A minibinder for a mycobacterial TY-Chap domain

The target is a TY-Chap central domain-containing protein from Mycobacteriaceae.

Target sequence: MSDIDLARSHVERCLQDLWDKPDVCPDSDGDYPYKSGSASCWIGIDPGDPPLVRATACAAVEVKKSGKLLTELNELNARCRTTRVYWYGGSVMVEQSMLAHTVDRRSLAQAGQSVAAVANDIGPMIATVFGGHTPVVTPEEPPD

Starting minibinder: QSEFSGSFNMREAFRILLDAAELAGTEEAFELFEEAKEFYLNNDDDEEIAARFDEILRRIRALQ

In silico complex, binder last:
Amino acid sequence: MSDIDLARSHVERCLQDLWDKPDVCPDSDGDYPYKSGSASCWIGIDPGDPPLVRATACAAVEVKKSGKLLTELNELNARCRTTRVYWYGGSVMVEQSMLAHTVDRRSLAQAGQSVAAVANDIGPMIATVFGGHTPVVTPEEPPD
Amino acid sequence: QSEFSGSFNMREAFRILLDAAELAGTEEAFELFEEAKEFYLNNDDDEEIAARFDEILRRIRALQ
Repeated sequence: MSDIDLARSHVERCLQDLWDKPDVCPDSDGDYPYKSGSASCWIGIDPGDPPLVRATACAAVEVKKSGKLLTELNELNARCRTTRVYWYGGSVMVEQSMLAHTVDRRSLAQAGQSVAAVANDIGPMIATVFGGHTPVVTPEEPPD
Repeated sequence: QSEFSGSFNMREAFRILLDAAELAGTEEAFELFEEAKEFYLNNDDDEEIAARFDEILRRIRALQ
């Protein structure tokens, strides 16, 4: 069994416990998605050297790049404890990487909660001011 | 006395303005919010932005 296979099995056991599910299966990209308010989130495994586990949240999409946006993201990053925030390809992303070797239930929970909290905190206002929208959008009405 | 003096925080500032506009609930209040957004996007001086936001907030609150 490869080091990546062992890391993946360990992550799945942690997620089974954290999500209170008997089975946890990756999506077609090998990621473990979850929702949090306005944010689309996932846990992933980066098979580099060293192998990493990443918690990622998309805070906003279709956001235009601008100097004022990048200044705001830099200021957020100056205050973030364990996450990084960046714009990439029209999306504002929140991320926390961990060494796969050291990941456990507590560190995975902290990372997953932390990226989701930051994304929910910043995504709606970024969309309001700079354009775009949050990836999880309240469904529009059914008609009365 | 200013809600925006000191270190300017964009997210907090726009939250304050948006909450006030939602409370007023009028088209004019949301037009004032858009005026604040436009001023912010076109100006780089935090002190000028804060002063303009204070003026706009007073105008929004007057619509209640």

Every structure and effect described here comes from computation, not measurement.

We begin with R11E, F14L and R15I in the binder's first helix. For this variant, predicted affinity falls steeply relative to the starting design. The binder's R11 forms a salt bridge with the target's D121, F14 rests on the target's M125 and V129, and R15 lies against M125. The variant has no reliable placement, so we can only suspect that putting an acid near D121 is part of the trouble.

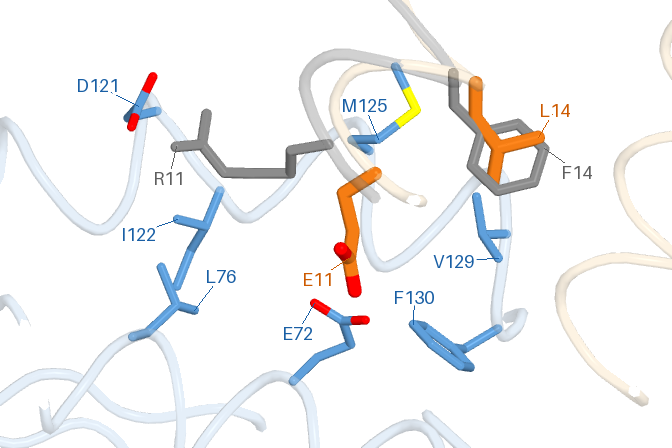
R11E and F14L are laid onto the starting pose near the target's D121, M125 and V129, with old side chains gray, new ones orange and target residues blue. Only one of the repeated predictions is pictured each time, with dashes for its possible hydrogen bonds; the text follows the consensus of the predictions, so the two can differ.

Next we examine M10H, F33H and N43Q. Predicted binding is greatly diminished, and the complex becomes uncertain. In the starting design, M10 touches the target's E72 and F130, F33 leans on its T128, and N43 makes a backbone hydrogen bond with its K68. Two greasy side chains turn polar at once, which may weaken the packing.

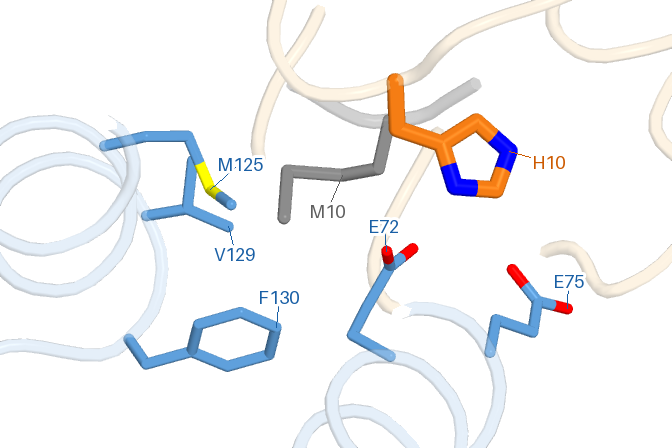
M10H is shown with the target's E72, V129 and F130.

With R11L, F14L and D19N, the modelled grip on the target is tighter than before. The old R11 paired with the target's D121 but also sat near its positively charged R79. L11 instead packs against the target's E72 and V129, while the binder's R15 takes over the salt bridge to D121 and adds a hydrogen bond to its backbone. L14 keeps V129 but leaves M125, the binder's M10 loses its packing, and N19 makes no lasting contact. Plausibly, leucine suits this greasy patch and removes a repulsion, though no single change can take the credit. All three go forward as the running best.

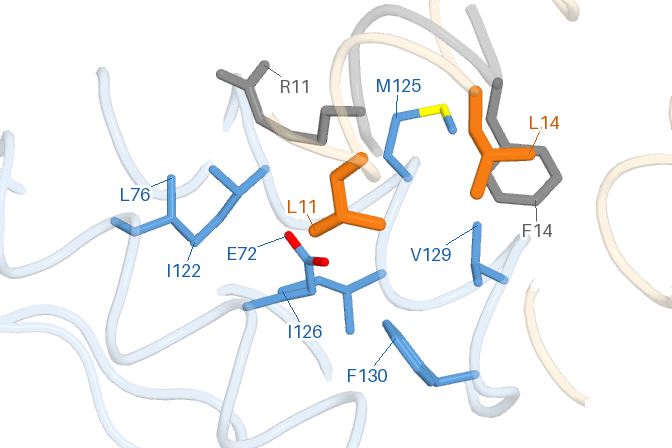
R11L and F14L are shown with the target's E72, M125, V129 and F130.

The combination N9Q, R15A and L41V is predicted to hurt binding. Alanine cannot reproduce R15's bonds to the target's D121, and the shorter V41 no longer packs on its F130. Q9, in a binder loop, loses what was only a glancing contact. The binder's L11 and Y40 gain some packing, apparently too little to compensate.

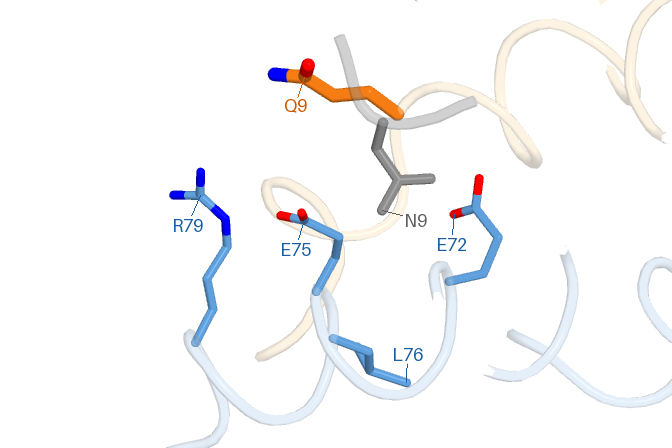
N9Q is shown with the target's E72, E75 and R79.

Together, L14V, R15Q and D44S appear to impair predicted binding severely. V14 and Q15 both reach the target's M125, but two salt bridges disappear, from R15 to the target's D121 and from D44 to its K68. The binder shifts, and its L11 comes away from E72 and V129. Those charge pairs may help hold it in register.

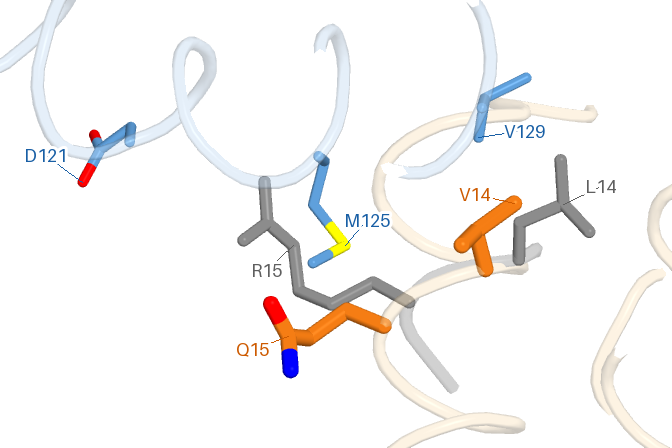
R15Q and L14V are shown with the target's D121, M125 and V129.

With the running best as the baseline, L11Y, R15F and L41F lower predicted affinity sharply, leaving no dependable pose. Rings replace the leucines that meet the target's V129 and F130, and phenylalanine has no charge to offer its D121. Crowding and the missing salt bridge are both possible causes.

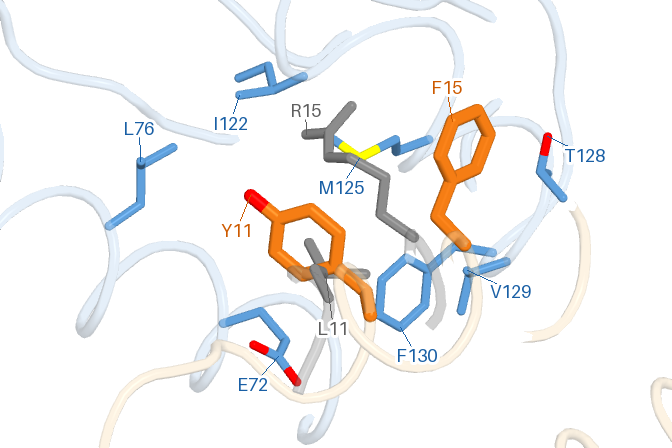
L11Y and R15F are shown with the target's E72, M125, V129 and F130.

For the R15F, Y40I and L41E variant, computed affinity drops a long way, and its placement is unclear. Y40, in the binder's second helix, does several jobs: it packs against the target's K68, V129 and F130, hydrogen-bonds to E72, and makes a backbone hydrogen bond with K68. Isoleucine has neither the ring nor the hydroxyl. This step also removes the arginine at 15 and puts a charge where L41 met F130.

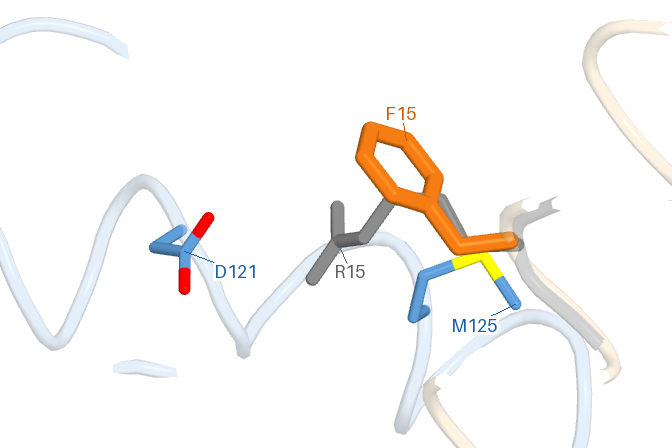
R15F is laid onto the running best's pose beside the target's D121 and M125.

Now consider L18I, Y40R and L41Y. Predicted binding is much diminished, with no settled arrangement of the chains. The binder's L18 only grazes the target's M125, so suspicion falls more on the other two changes. Arginine might pair with the target's E72, but it is a poor substitute for a ring lying against V129 and F130.

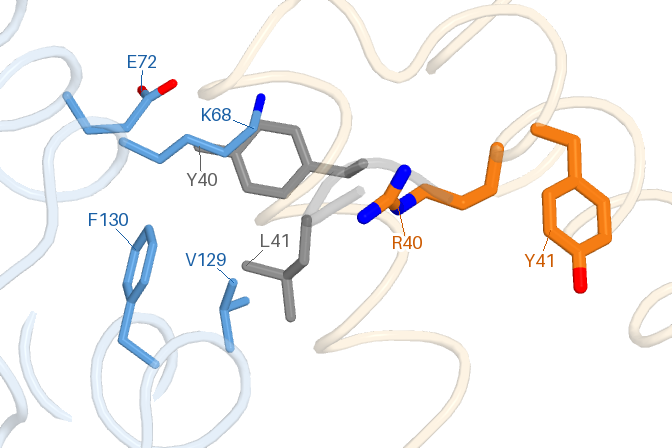
Y40R and L41Y are laid onto the running best's pose near the target's K68, E72, V129 and F130.

With N9R, Y40V and L41Y, the modelled grip is far looser, and no trustworthy pose emerges. Valine is probably too short to span the target residues that Y40 touches, from E72 to F130. A tyrosine one position along points in a different direction from the helix, so it need not serve as a replacement.

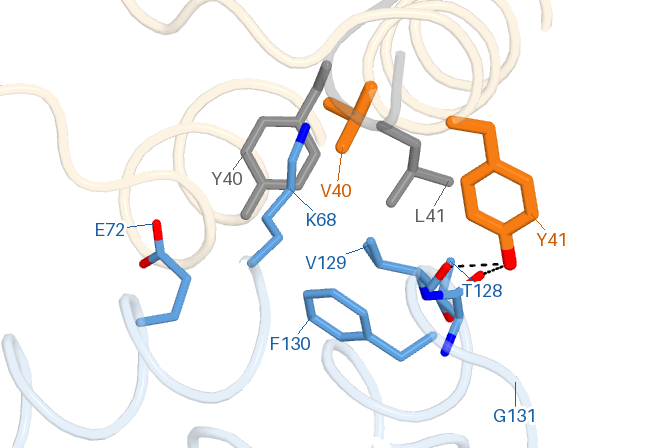
Y40V and L41Y are shown with the target's K68, E72, V129 and F130.

The changes N9R, F33T and Y40Q are predicted to hurt binding badly, again leaving the pose in doubt. This time the binder's L41 stays, but the rings that meet the target's T128 and V129 both go. Glutamine can hydrogen-bond, yet offers little of tyrosine's packing surface.

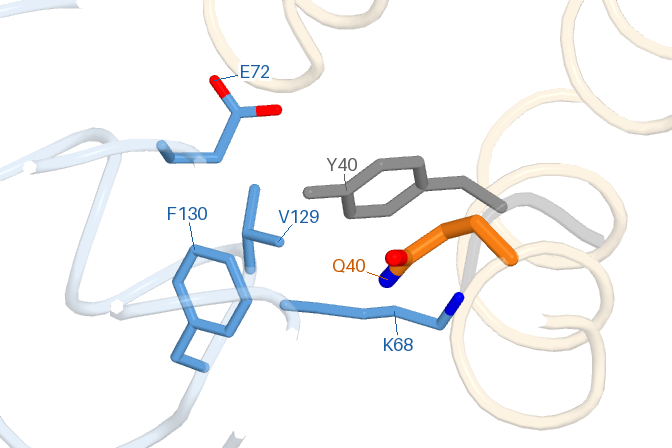
Y40Q is shown with the target's K68, E72, V129 and F130.

M10A, L11K and R15N appear to impair computed binding heavily, and the binder has no clear position. Its M10 now hardly meets the target, so that change may matter least. Lysine brings a charge to where leucine packed on the target's V129, and asparagine is short and neutral where arginine reached its D121.

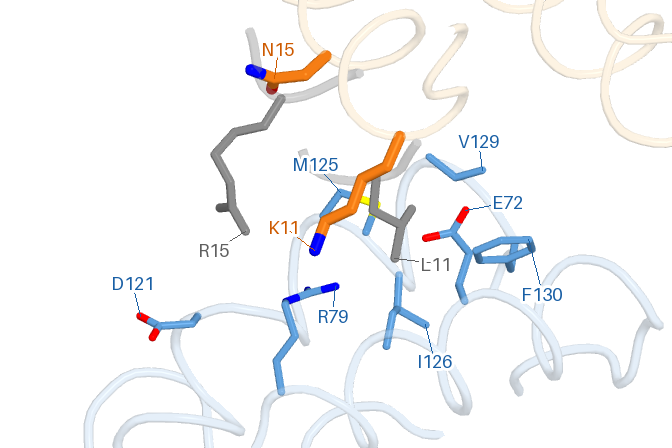
L11K and R15N are shown with the target's E72, D121, M125 and V129.

Against the running best, N9S, R15W and F33H lower predicted affinity. W15 packs on the target's P124 and M125, and the binder's L11 also picks up M125, but the bonds to D121 are gone. H33 merely brushes the target's T128, and S9 stays peripheral. The added greasy contact seems not to repay these losses.

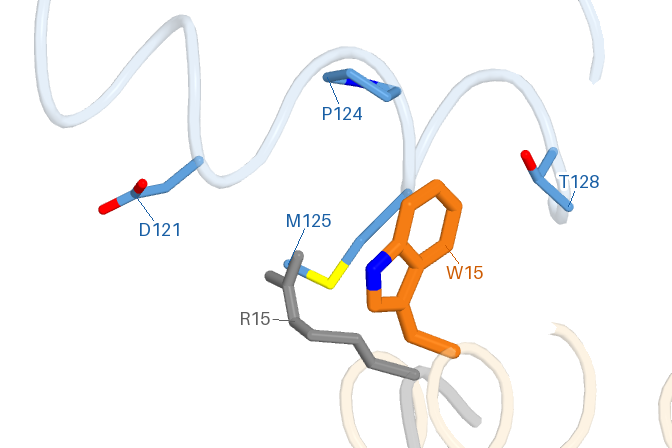
R15W is shown with the target's D121, P124 and M125.

For the F4S, N9M and L11R variant, predicted affinity falls steeply. R11 makes a salt bridge with the target's E72 in place of leucine's packing on E72 and V129, while S4 and M9 make no lasting target contact. A new salt bridge is thus no guarantee of a better design, and the packing it displaces may be worth more.

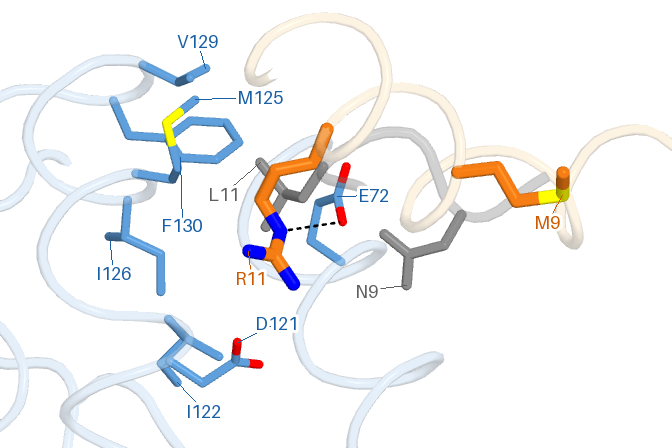
L11R and N9M are shown with the target's E72, V129 and F130.

Here we examine L14Y, K37M and Y40L. Modelled binding is greatly diminished, and the pose is unresolved. All three original side chains touch the target's V129. The binder's K37 also hydrogen-bonds to the backbone of the target's T128, which methionine's side chain cannot do, and leucine at 40 has no hydroxyl for E72. Staying hydrophobic may not be enough.

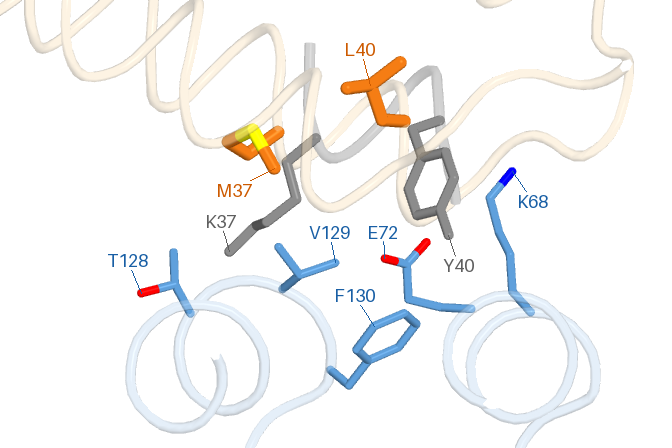
Y40L and K37M are shown with the target's E72, T128, V129 and F130.

With N9D, R15L and Y40K, the predicted grip is much looser, with no convincing placement. Leucine gives up the charge pair with the target's D121, and lysine replaces the ring with a flexible chain whose charge could repel the target's K68. Either might account for the loss.

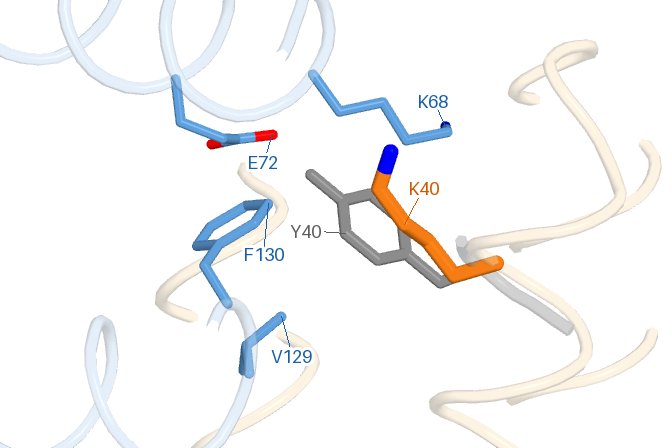
Y40K is laid onto the running best's pose near the target's K68, E72, V129 and F130.

The set N9D, L11R and A50S is predicted to hurt binding severely, and leaves the complex uncertain. The binder's A50, in its third helix, has no steady contact with the target. Arginine again displaces the leucine at 11, and the new aspartate would lie near the target's acidic E72 and E75. Both are plausible liabilities.

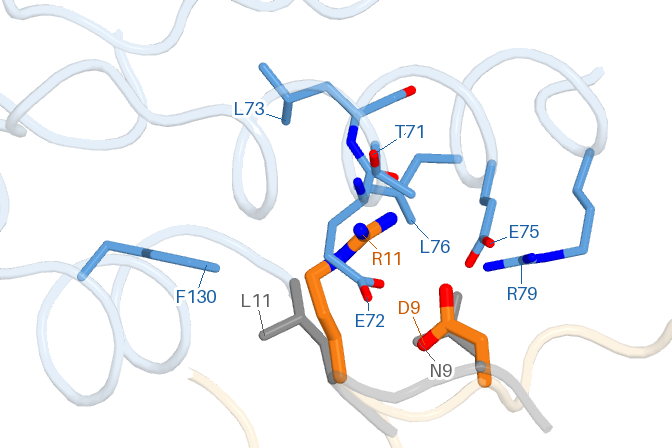
L11R and N9D are laid onto the running best's pose near the target's E72, E75, R79 and F130.

N9L, N43A and D44N appear to impair modelled binding greatly, and no firm pose remains. The binder's N43 and D44 sit in a loop that holds the target's K68 through a backbone hydrogen bond and a salt bridge. Neutralizing D44 removes the charge pair, and alanine might alter the loop's shape. The helical contact residues are all unchanged, which suggests that the loops matter too.

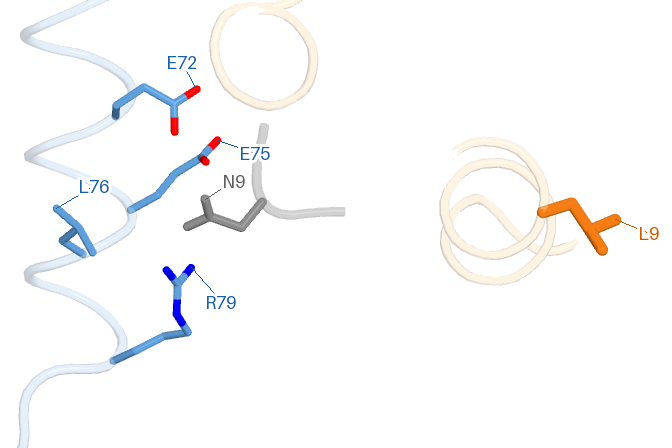
N9L is shown with the target's E72, E75 and R79.

With the running best as the baseline, N9P, F39Y and D54N raise predicted affinity. P9 only skims the target's E75 and R79, much as asparagine did, and positions 39 and 54 have no steady target contact before or after. The contacts do not explain the gain, although proline might stiffen the loop leading into the first helix. All three changes join the running best.

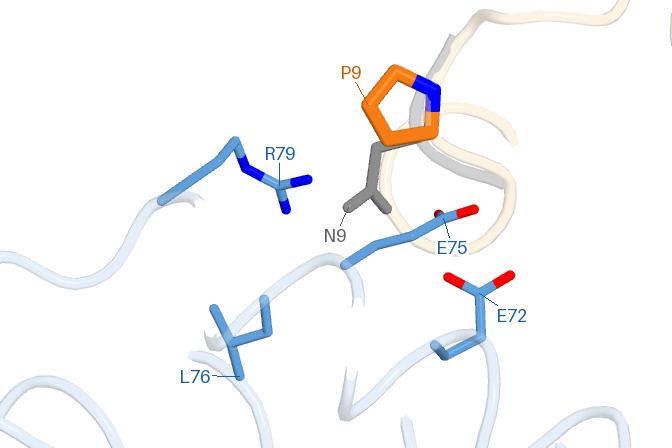
N9P is shown with the target's E72, E75 and R79.

For the F33L, K37E and Y40S variant, predicted affinity falls far below the running best, and the pose becomes unreliable. These binder positions line the second helix and meet the target's T128, V129 and F130. Serine removes most of the bulk at 40, and glutamate cannot donate lysine's hydrogen bond to the T128 backbone, so much of this face probably loses its hold.

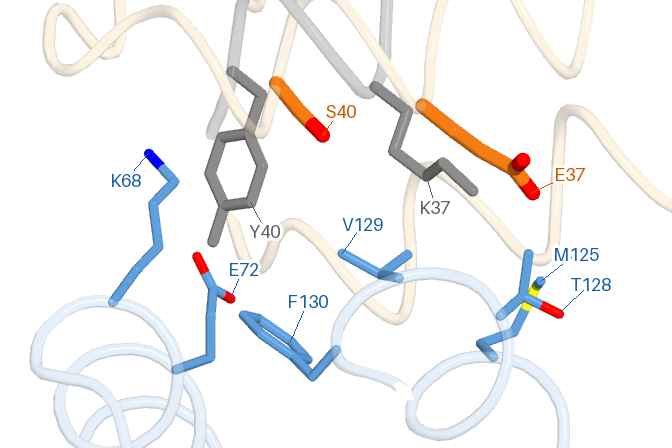
Y40S and K37E are shown with the target's E72, T128, V129 and F130.

The best design overall carries N9P, R11L, F14L, D19N, F39Y and D54N. Its predicted binding is far better than that of the start, and its interface is modelled with confidence.

Final sequence: QSEFSGSFPMLEALRILLNAAELAGTEEAFELFEEAKEYYLNNDDDEEIAARFNEILRRIRALQ

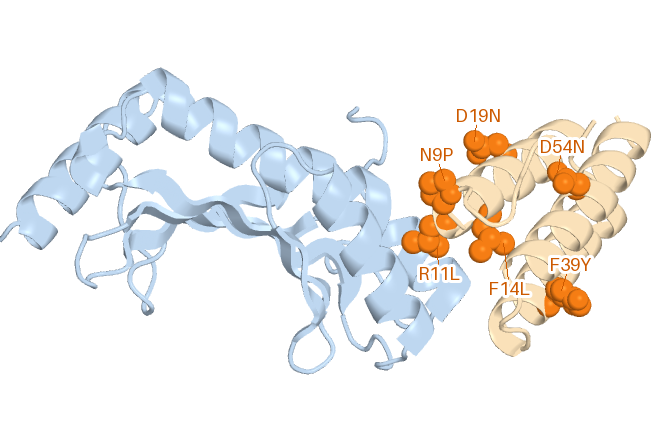
The whole final complex is shown with the target pale blue, the binder pale orange and the side chains that differ from the start as orange spheres.

So what does this target want? The predictions favor covering its helical patch of M125, T128, V129 and F130 with hydrophobic side chains, bordered by polar bonds to K68, E72 and D121. Because changes always come in groups, the preference at each position is an inference.

On the binder's first helix, the predictions favor leucine at 11, against the target's E72, V129 and F130, and accommodate leucine at 14, against V129. At 15 they favor arginine, which both pairs with D121 and packs on M125. On the second helix, they favor phenylalanine at 33 against the target's T128, lysine at 37 for the T128 backbone, and leucine at 41 against F130. Tyrosine at 40 supplies both a ring for packing and a hydroxyl for E72, and every variant without it lacks a reliable pose. The loop holding N43 and D44 beside the target's K68 seems best left alone, although only N43's bond appears among the final contacts.

The predictions disfavor a charge or a bulky ring at 11, a neutral residue at 15, and trading away the rings at 33 and 40, even where the replacement offers a new contact.